A nanobody against a Bacteroidales GRAM domain protein

The surface this nanobody covers is a beta strand and the neighbouring C-terminal helix of a GRAM domain-containing protein from a Bacteroidales bacterium. It mixes charged side chains, small hydrophobic patches and exposed backbone. Every structure and outcome here is a computed prediction, untested by experiment.

Target: MKIEMNPNEMVIKANDSSQVLNGSSIKGKLILTNQRLYFKASDNGKRHNDVEIMPDDIKEVMLFNNRILFSTGLNIVTDDGIENKFLVKNRNDWSEMIVRMC

Starting nanobody: QVQLQESGGGLVQAGGSLRLSCAAAGRTSSIYMIGWFRQAPGKEREFVGTMAWSSSFTYYADSVKGRFIISRDNAKNTVYLQMNSLKPEDTAVYYCAASVSYTLKEERYAYWGQGTQVTVSS

Computed backbone of the complex, before any changes:
Amino acid sequence: MKIEMNPNEMVIKANDSSQVLNGSSIKGKLILTNQRLYFKASDNGKRHNDVEIMPDDIKEVMLFNNRILFSTGLNIVTDDGIENKFLVKNRNDWSEMIVRMC
Amino acid sequence: QVQLQESGGGLVQAGGSLRLSCAAAGRTSSIYMIGWFRQAPGKEREFVGTMAWSSSFTYYADSVKGRFIISRDNAKNTVYLQMNSLKPEDTAVYYCAASVSYTLKEERYAYWGQGTQVTVSS
Repeated sequence: MKIEMNPNEMVIKANDSSQVLNGSSIKGKLILTNQRLYFKASDNGKRHNDVEIMPDDIKEVMLFNNRILFSTGLNIVTDDGIENKFLVKNRNDWSEMIVRMC
Repeated sequence: QVQLQESGGGLVQAGGSLRLSCAAAGRTSSIYMIGWFRQAPGKEREFVGTMAWSSSFTYYADSVKGRFIISRDNAKNTVYLQMNSLKPEDTAVYYCAASVSYTLKEERYAYWGQGTQVTVSS
């Protein structure tokens, strides 16, 4: 799975993930680089389901549980109050790495 | 509901060391991060360092890296700030604070102690 890399951008961590939306989910990869947090949706190169979050915009990372699917993940809350929910393994390690970038 | 109580503040000469304690009580299982902030007279409160409640993750402000060490005693629900090589500019009221999320942003720390004074004389 490829994303367009900025100059001097390096991948720090990448895992299979799903973005949880209102009543649905989108499969993809959650990717942390030295510059940004990026969700690459599995949509054959289309970008309109991708999510880009700049570290400076992150207010906090919360853990969440999806009671219906018995799955766990991260809720990345940005300074404007927007929530971005991702199912991912090793969510505590992800949370610590994201906070370190902020 | 989480209650935090700092102790261990005092007067110390420059170059000296001091250890602060922060005892946590109540629903401590809800804590994700616990850390230290400080406020010098006439200045805004600033971040000192923080530790994840359930791991060894720590993060420090540049001004204290290498001099201050945060540690935890899980049996006592207590977090410590070991302050070494103290400078007069470390003089401040030191606050212990806890967050129920992973964050470095002061405004997201919901629980605060009342503070303990540290004075570093030259």

Numbering runs sequentially along each chain, with no antibody scheme. The binder's CDR3 loop lies along the strand and reaches the helix, CDR2 meets the helix, and CDR1 touches the strand's end. Each round edits the reference, meaning the best design so far.

Round 1 is Y102I in CDR3. The tyrosine pairs its backbone with the target's V61 and packs against V61, L63, S95 and E96. Under Y102I, predicted binding is much worse. The variant has no reliable pose, perhaps because a short, branched side chain cannot span strand and helix.

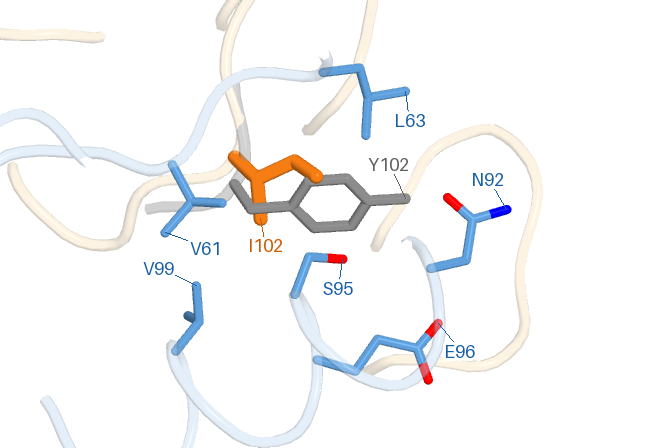
Y102I beside target V61, L63, S95 and E96, with the old side chain gray, the new one orange and target residues blue. These views use one predicted model apiece and draw its polar contacts as dashes; the description keeps to bonds found in a majority of the models.

Round 2 combines F57H/Y102R. F57, in CDR2, rests on the target's E96, V99 and R100, next to the site of Y102. The predicted outcome is a large loss, with no convincing placement of the binder. Two aromatic residues become more polar at once, so their effects cannot be separated here.

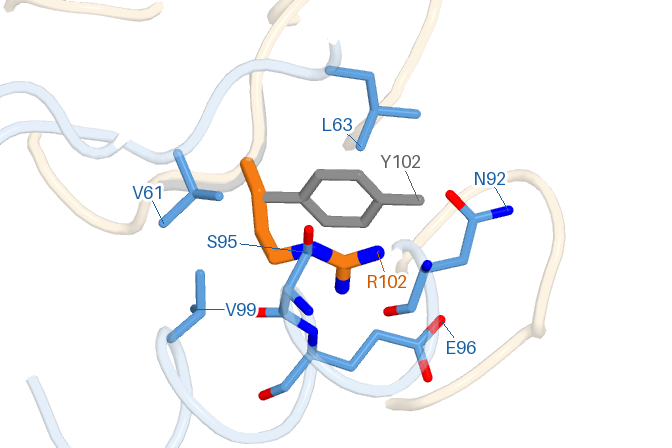
Y102R near target V61, L63, S95 and E96, with the variant laid onto the earlier pose.

Round 3 takes Y102R alone, replacing the ring between the target's strand and helix. With this variant, the binder is expected to bind far more loosely, and its pose is again uncertain. Y102R therefore suffices for a large loss. Arginine could in principle pair with the target's E96, but it probably packs poorly here.

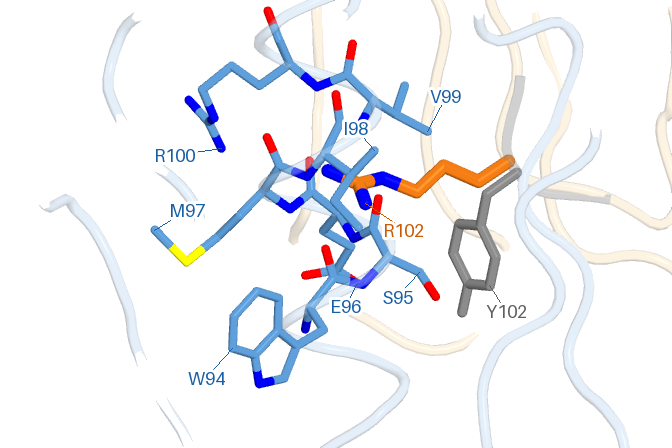
Y102R against target S95, E96 and V99, with the variant laid onto the earlier pose.

Round 4 is S101N, at a CDR3 serine that touches and hydrogen-bonds to the target's E60. For predicted binding, S101N is essentially inconsequential. Asparagine keeps the bond and also reaches the target's M62, an extra contact that seems to add little.

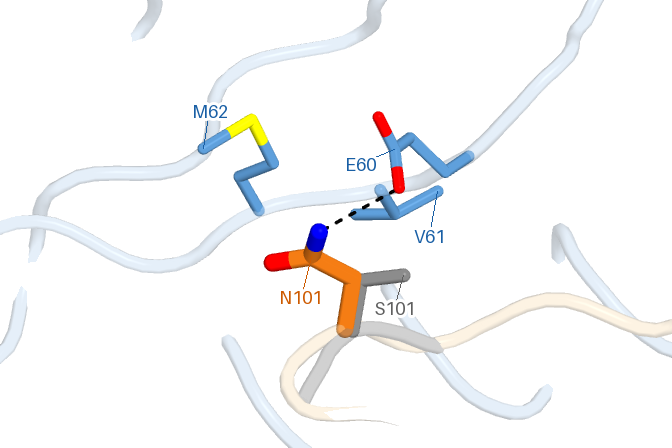
S101N beside target E60, V61 and M62.

Round 5, Y32G, removes a CDR1 ring that lies against the target's L63. Carrying Y32G, the binder is predicted to attach about as firmly. Glycine makes no lasting contact with the target, which suggests that this packing is dispensable.

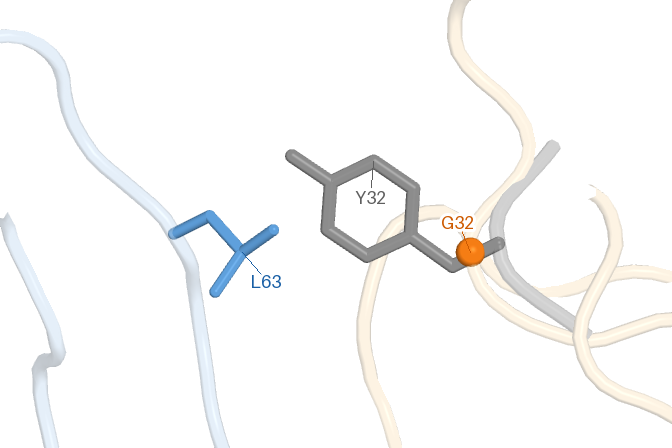
Y32G next to target L63.

Round 6 puts Y102M in place of the tyrosine touching the target's V61, L63, S95 and E96. The variant is predicted to bind much less strongly, and no dependable pose emerges. A flexible hydrophobic chain apparently cannot stand in for tyrosine.

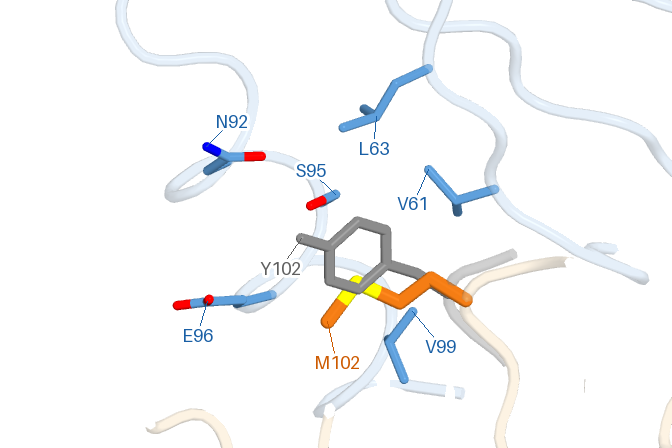
Y102M among target V61, L63, S95 and E96.

Round 7, Y102F, keeps the ring that packs between the target's strand and helix and drops only its hydroxyl. Under Y102F, modelled binding is far worse, with no trustworthy pose. This points to the hydroxyl as important, although the starting contacts do not show why.

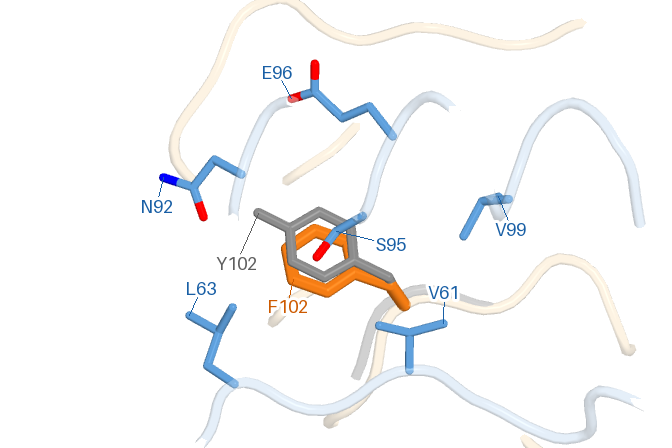
Y102F near target V61, L63, N92 and E96.

Round 8 is T103L in CDR3. The threonine hydrogen-bonds to the backbone of the target's K59 and packs against E60. The computed outcome is a large loss, and the binder has no settled position. Leucine is bulkier and has no hydroxyl, and either difference could disturb the fit along the strand.

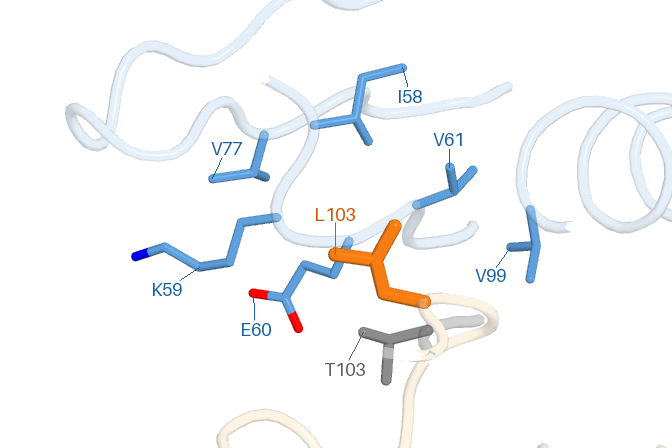
T103L near target K59, E60 and V61, with the variant laid onto the earlier pose.

Round 9 is K105R, at a CDR3 lysine that leans on the target's K59 and forms a salt bridge with D79. Once the edit is made, the binder is predicted to bind more tightly, and K105R enters the reference. Arginine keeps those contacts and adds hydrogen bonds to the backbone of the target's D56 and I58. Its broad guanidinium group can likely serve the acid and the backbone carbonyls together.

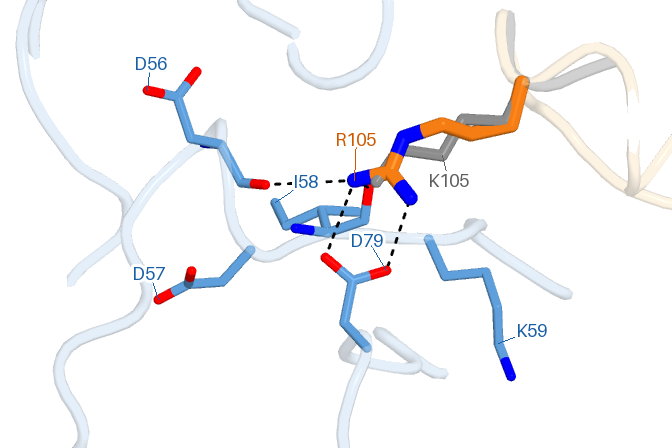
K105R among target D56, I58, K59 and D79.

Round 10 applies Y102R to the new reference, where the tyrosine has its earlier contacts plus a hydrogen bond to the target's N92. For predicted binding, Y102R is very harmful, and the pose is unresolved. The gain at binder position 105 does not compensate. The N92 bond also offers a possible role for the hydroxyl that phenylalanine lacks.

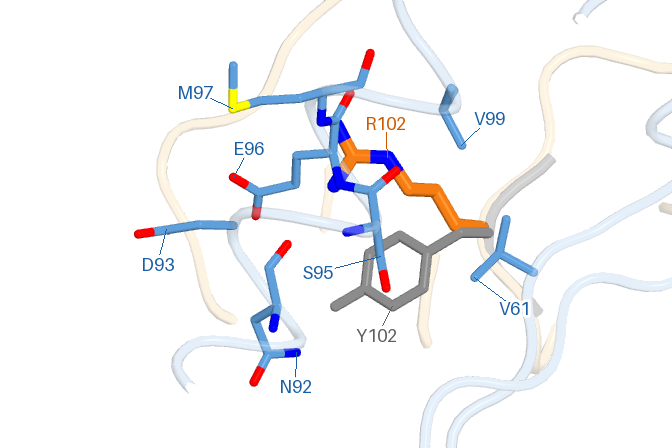
Y102R near target V61, N92 and E96, with the variant laid onto the earlier pose.

Round 11 tries S101T on the serine bonded to the target's E60. Carrying it, the binder is expected to attach with roughly equal firmness. Like asparagine, threonine preserves the bond and touches the target's M62, so several small hydrogen-bond donors seem to serve equally well.

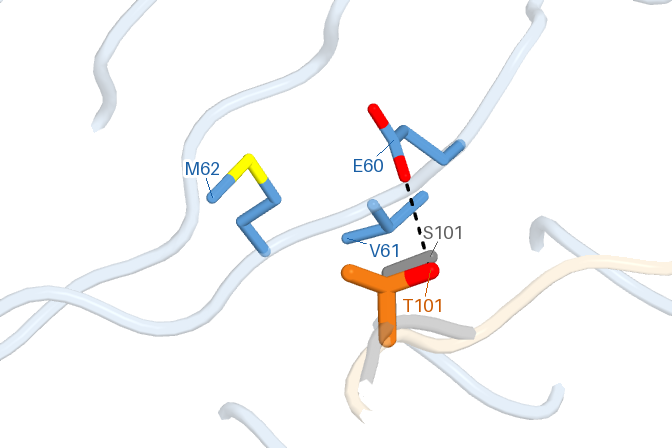
S101T beside target E60, V61 and M62.

Round 12 is Y32D, replacing the ring on the target's L63 with a short acid. The variant is predicted to bind much more strongly and becomes the reference. Aspartate only grazes L63, so the contacts do not explain the gain. Since glycine made little difference, removing the ring is unlikely to be the whole reason. An effect on charge or loop shape is possible.

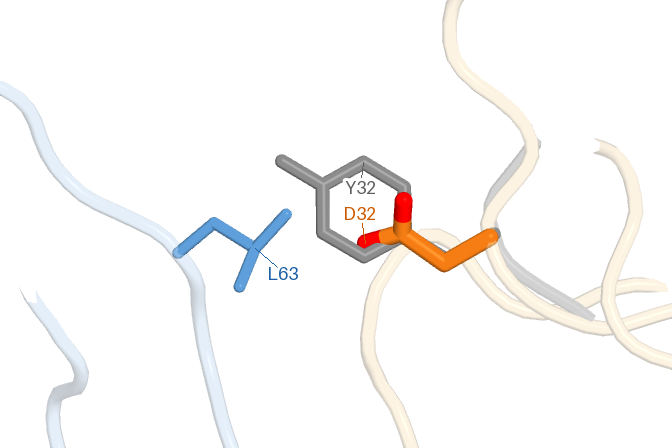
Y32D next to target L63.

Round 13 pairs D32N/T103R. The aspartate brushes the target's L63, while the threonine holds the K59 backbone and touches E60. Under this pair, predicted binding is much worse, with no credible pose. Losing threonine would echo the T103L result, but losing the acid may matter too, and neither edit is isolated.

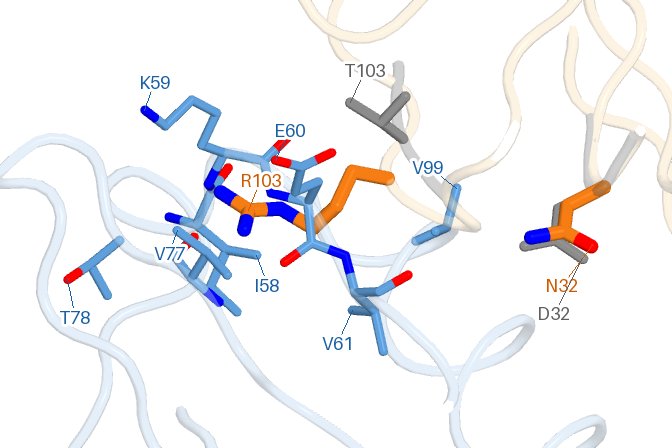
D32N/T103R, shown with target K59, E60 and V61, with the variant laid onto the earlier pose.

Round 14 is Y102H/R105E. The tyrosine pairs with the target's V61 backbone and touches L63, S95 and E96, while the arginine engages D56, I58, K59 and D79. The modelled outcome is a large loss, leaving the pose undetermined. Histidine has less reach than tyrosine, and glutamate would face the like charge of D79, so either or both could be responsible.

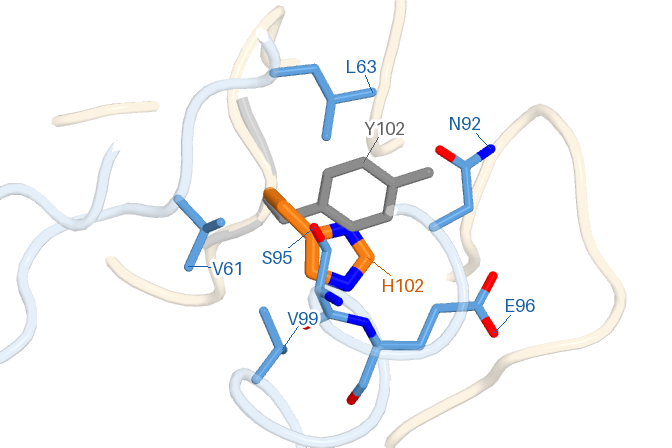
Y102H near target V61, L63, S95 and E96, with the variant laid onto the earlier pose.

Round 15 is L104K, at a CDR3 leucine resting on the target's V99 and terminal C102. With lysine there, the binder is predicted to bind much as before, so the edit is not kept. Lysine retains the packing and hydrogen-bonds to the backbone of both residues. Those bonds may merely offset the cost of taking a charged group partly out of water.

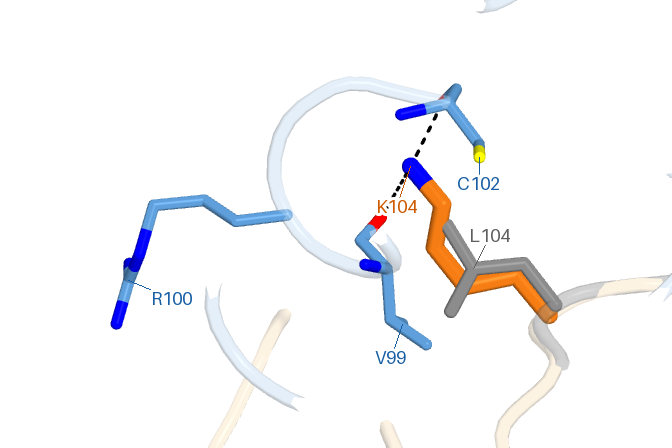
L104K beside target V99, R100 and C102.

Round 16 combines Y59V/L104K. Y59, in CDR2, packs against the target's R100, and L104 sits on its V99 and C102. For predicted binding, the pair is beneficial, and both edits are kept. Valine only skims the target's V99 and R100. Lysine keeps the leucine's packing and bonds to the target's C102 backbone, and the binder's Y102 now touches V99. Because L104K alone changed little, Y59V appears to make the difference, at least alongside lysine, perhaps by letting the binder settle differently against the helix.

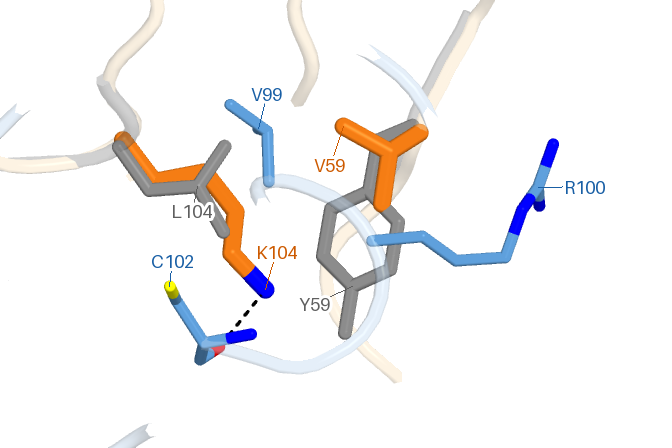
Y59V/L104K near target V99, R100 and C102.

The best design overall carries Y32D/Y59V/L104K/K105R. It is predicted to bind far better than the start, with a confidently modelled interface.

Final nanobody: QVQLQESGGGLVQAGGSLRLSCAAAGRTSSIDMIGWFRQAPGKEREFVGTMAWSSSFTVYADSVKGRFIISRDNAKNTVYLQMNSLKPEDTAVYYCAASVSYTKREERYAYWGQGTQVTVSS

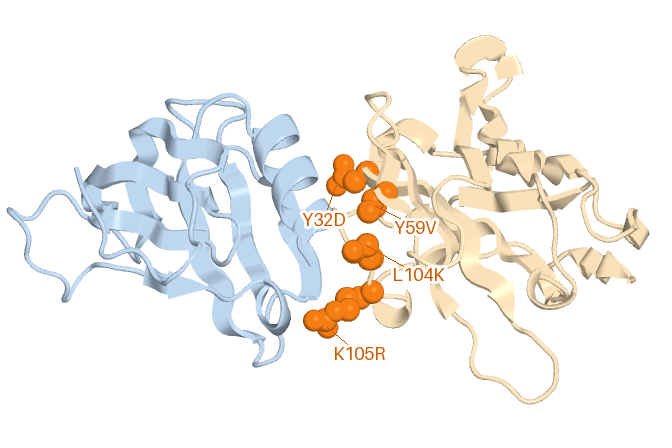
The whole final complex, with the target pale blue, the binder pale orange and the changed side chains as orange spheres.

The predictions favor a binder whose CDR3 follows the target's strand, with tyrosine at 102 pairing with the V61 backbone and packing toward the helix, and threonine at 103 bonding to the K59 backbone. They favor arginine at 105, facing the target's D79 and the backbone of D56 and I58, and a small hydrogen-bond donor at 101 for the target's E60. The binder's R108 also pairs with E60, while its S55 and F57 hold the helix around E96, though none of these is tested alone.

At the edges, the predictions prefer aspartate at binder position 32, for unclear reasons, and valine at 59 together with lysine at 104. They argue against replacing Y102, even with phenylalanine, and against bulky residues at 103. An acid at 105 also looks risky, though it is tried only in combination.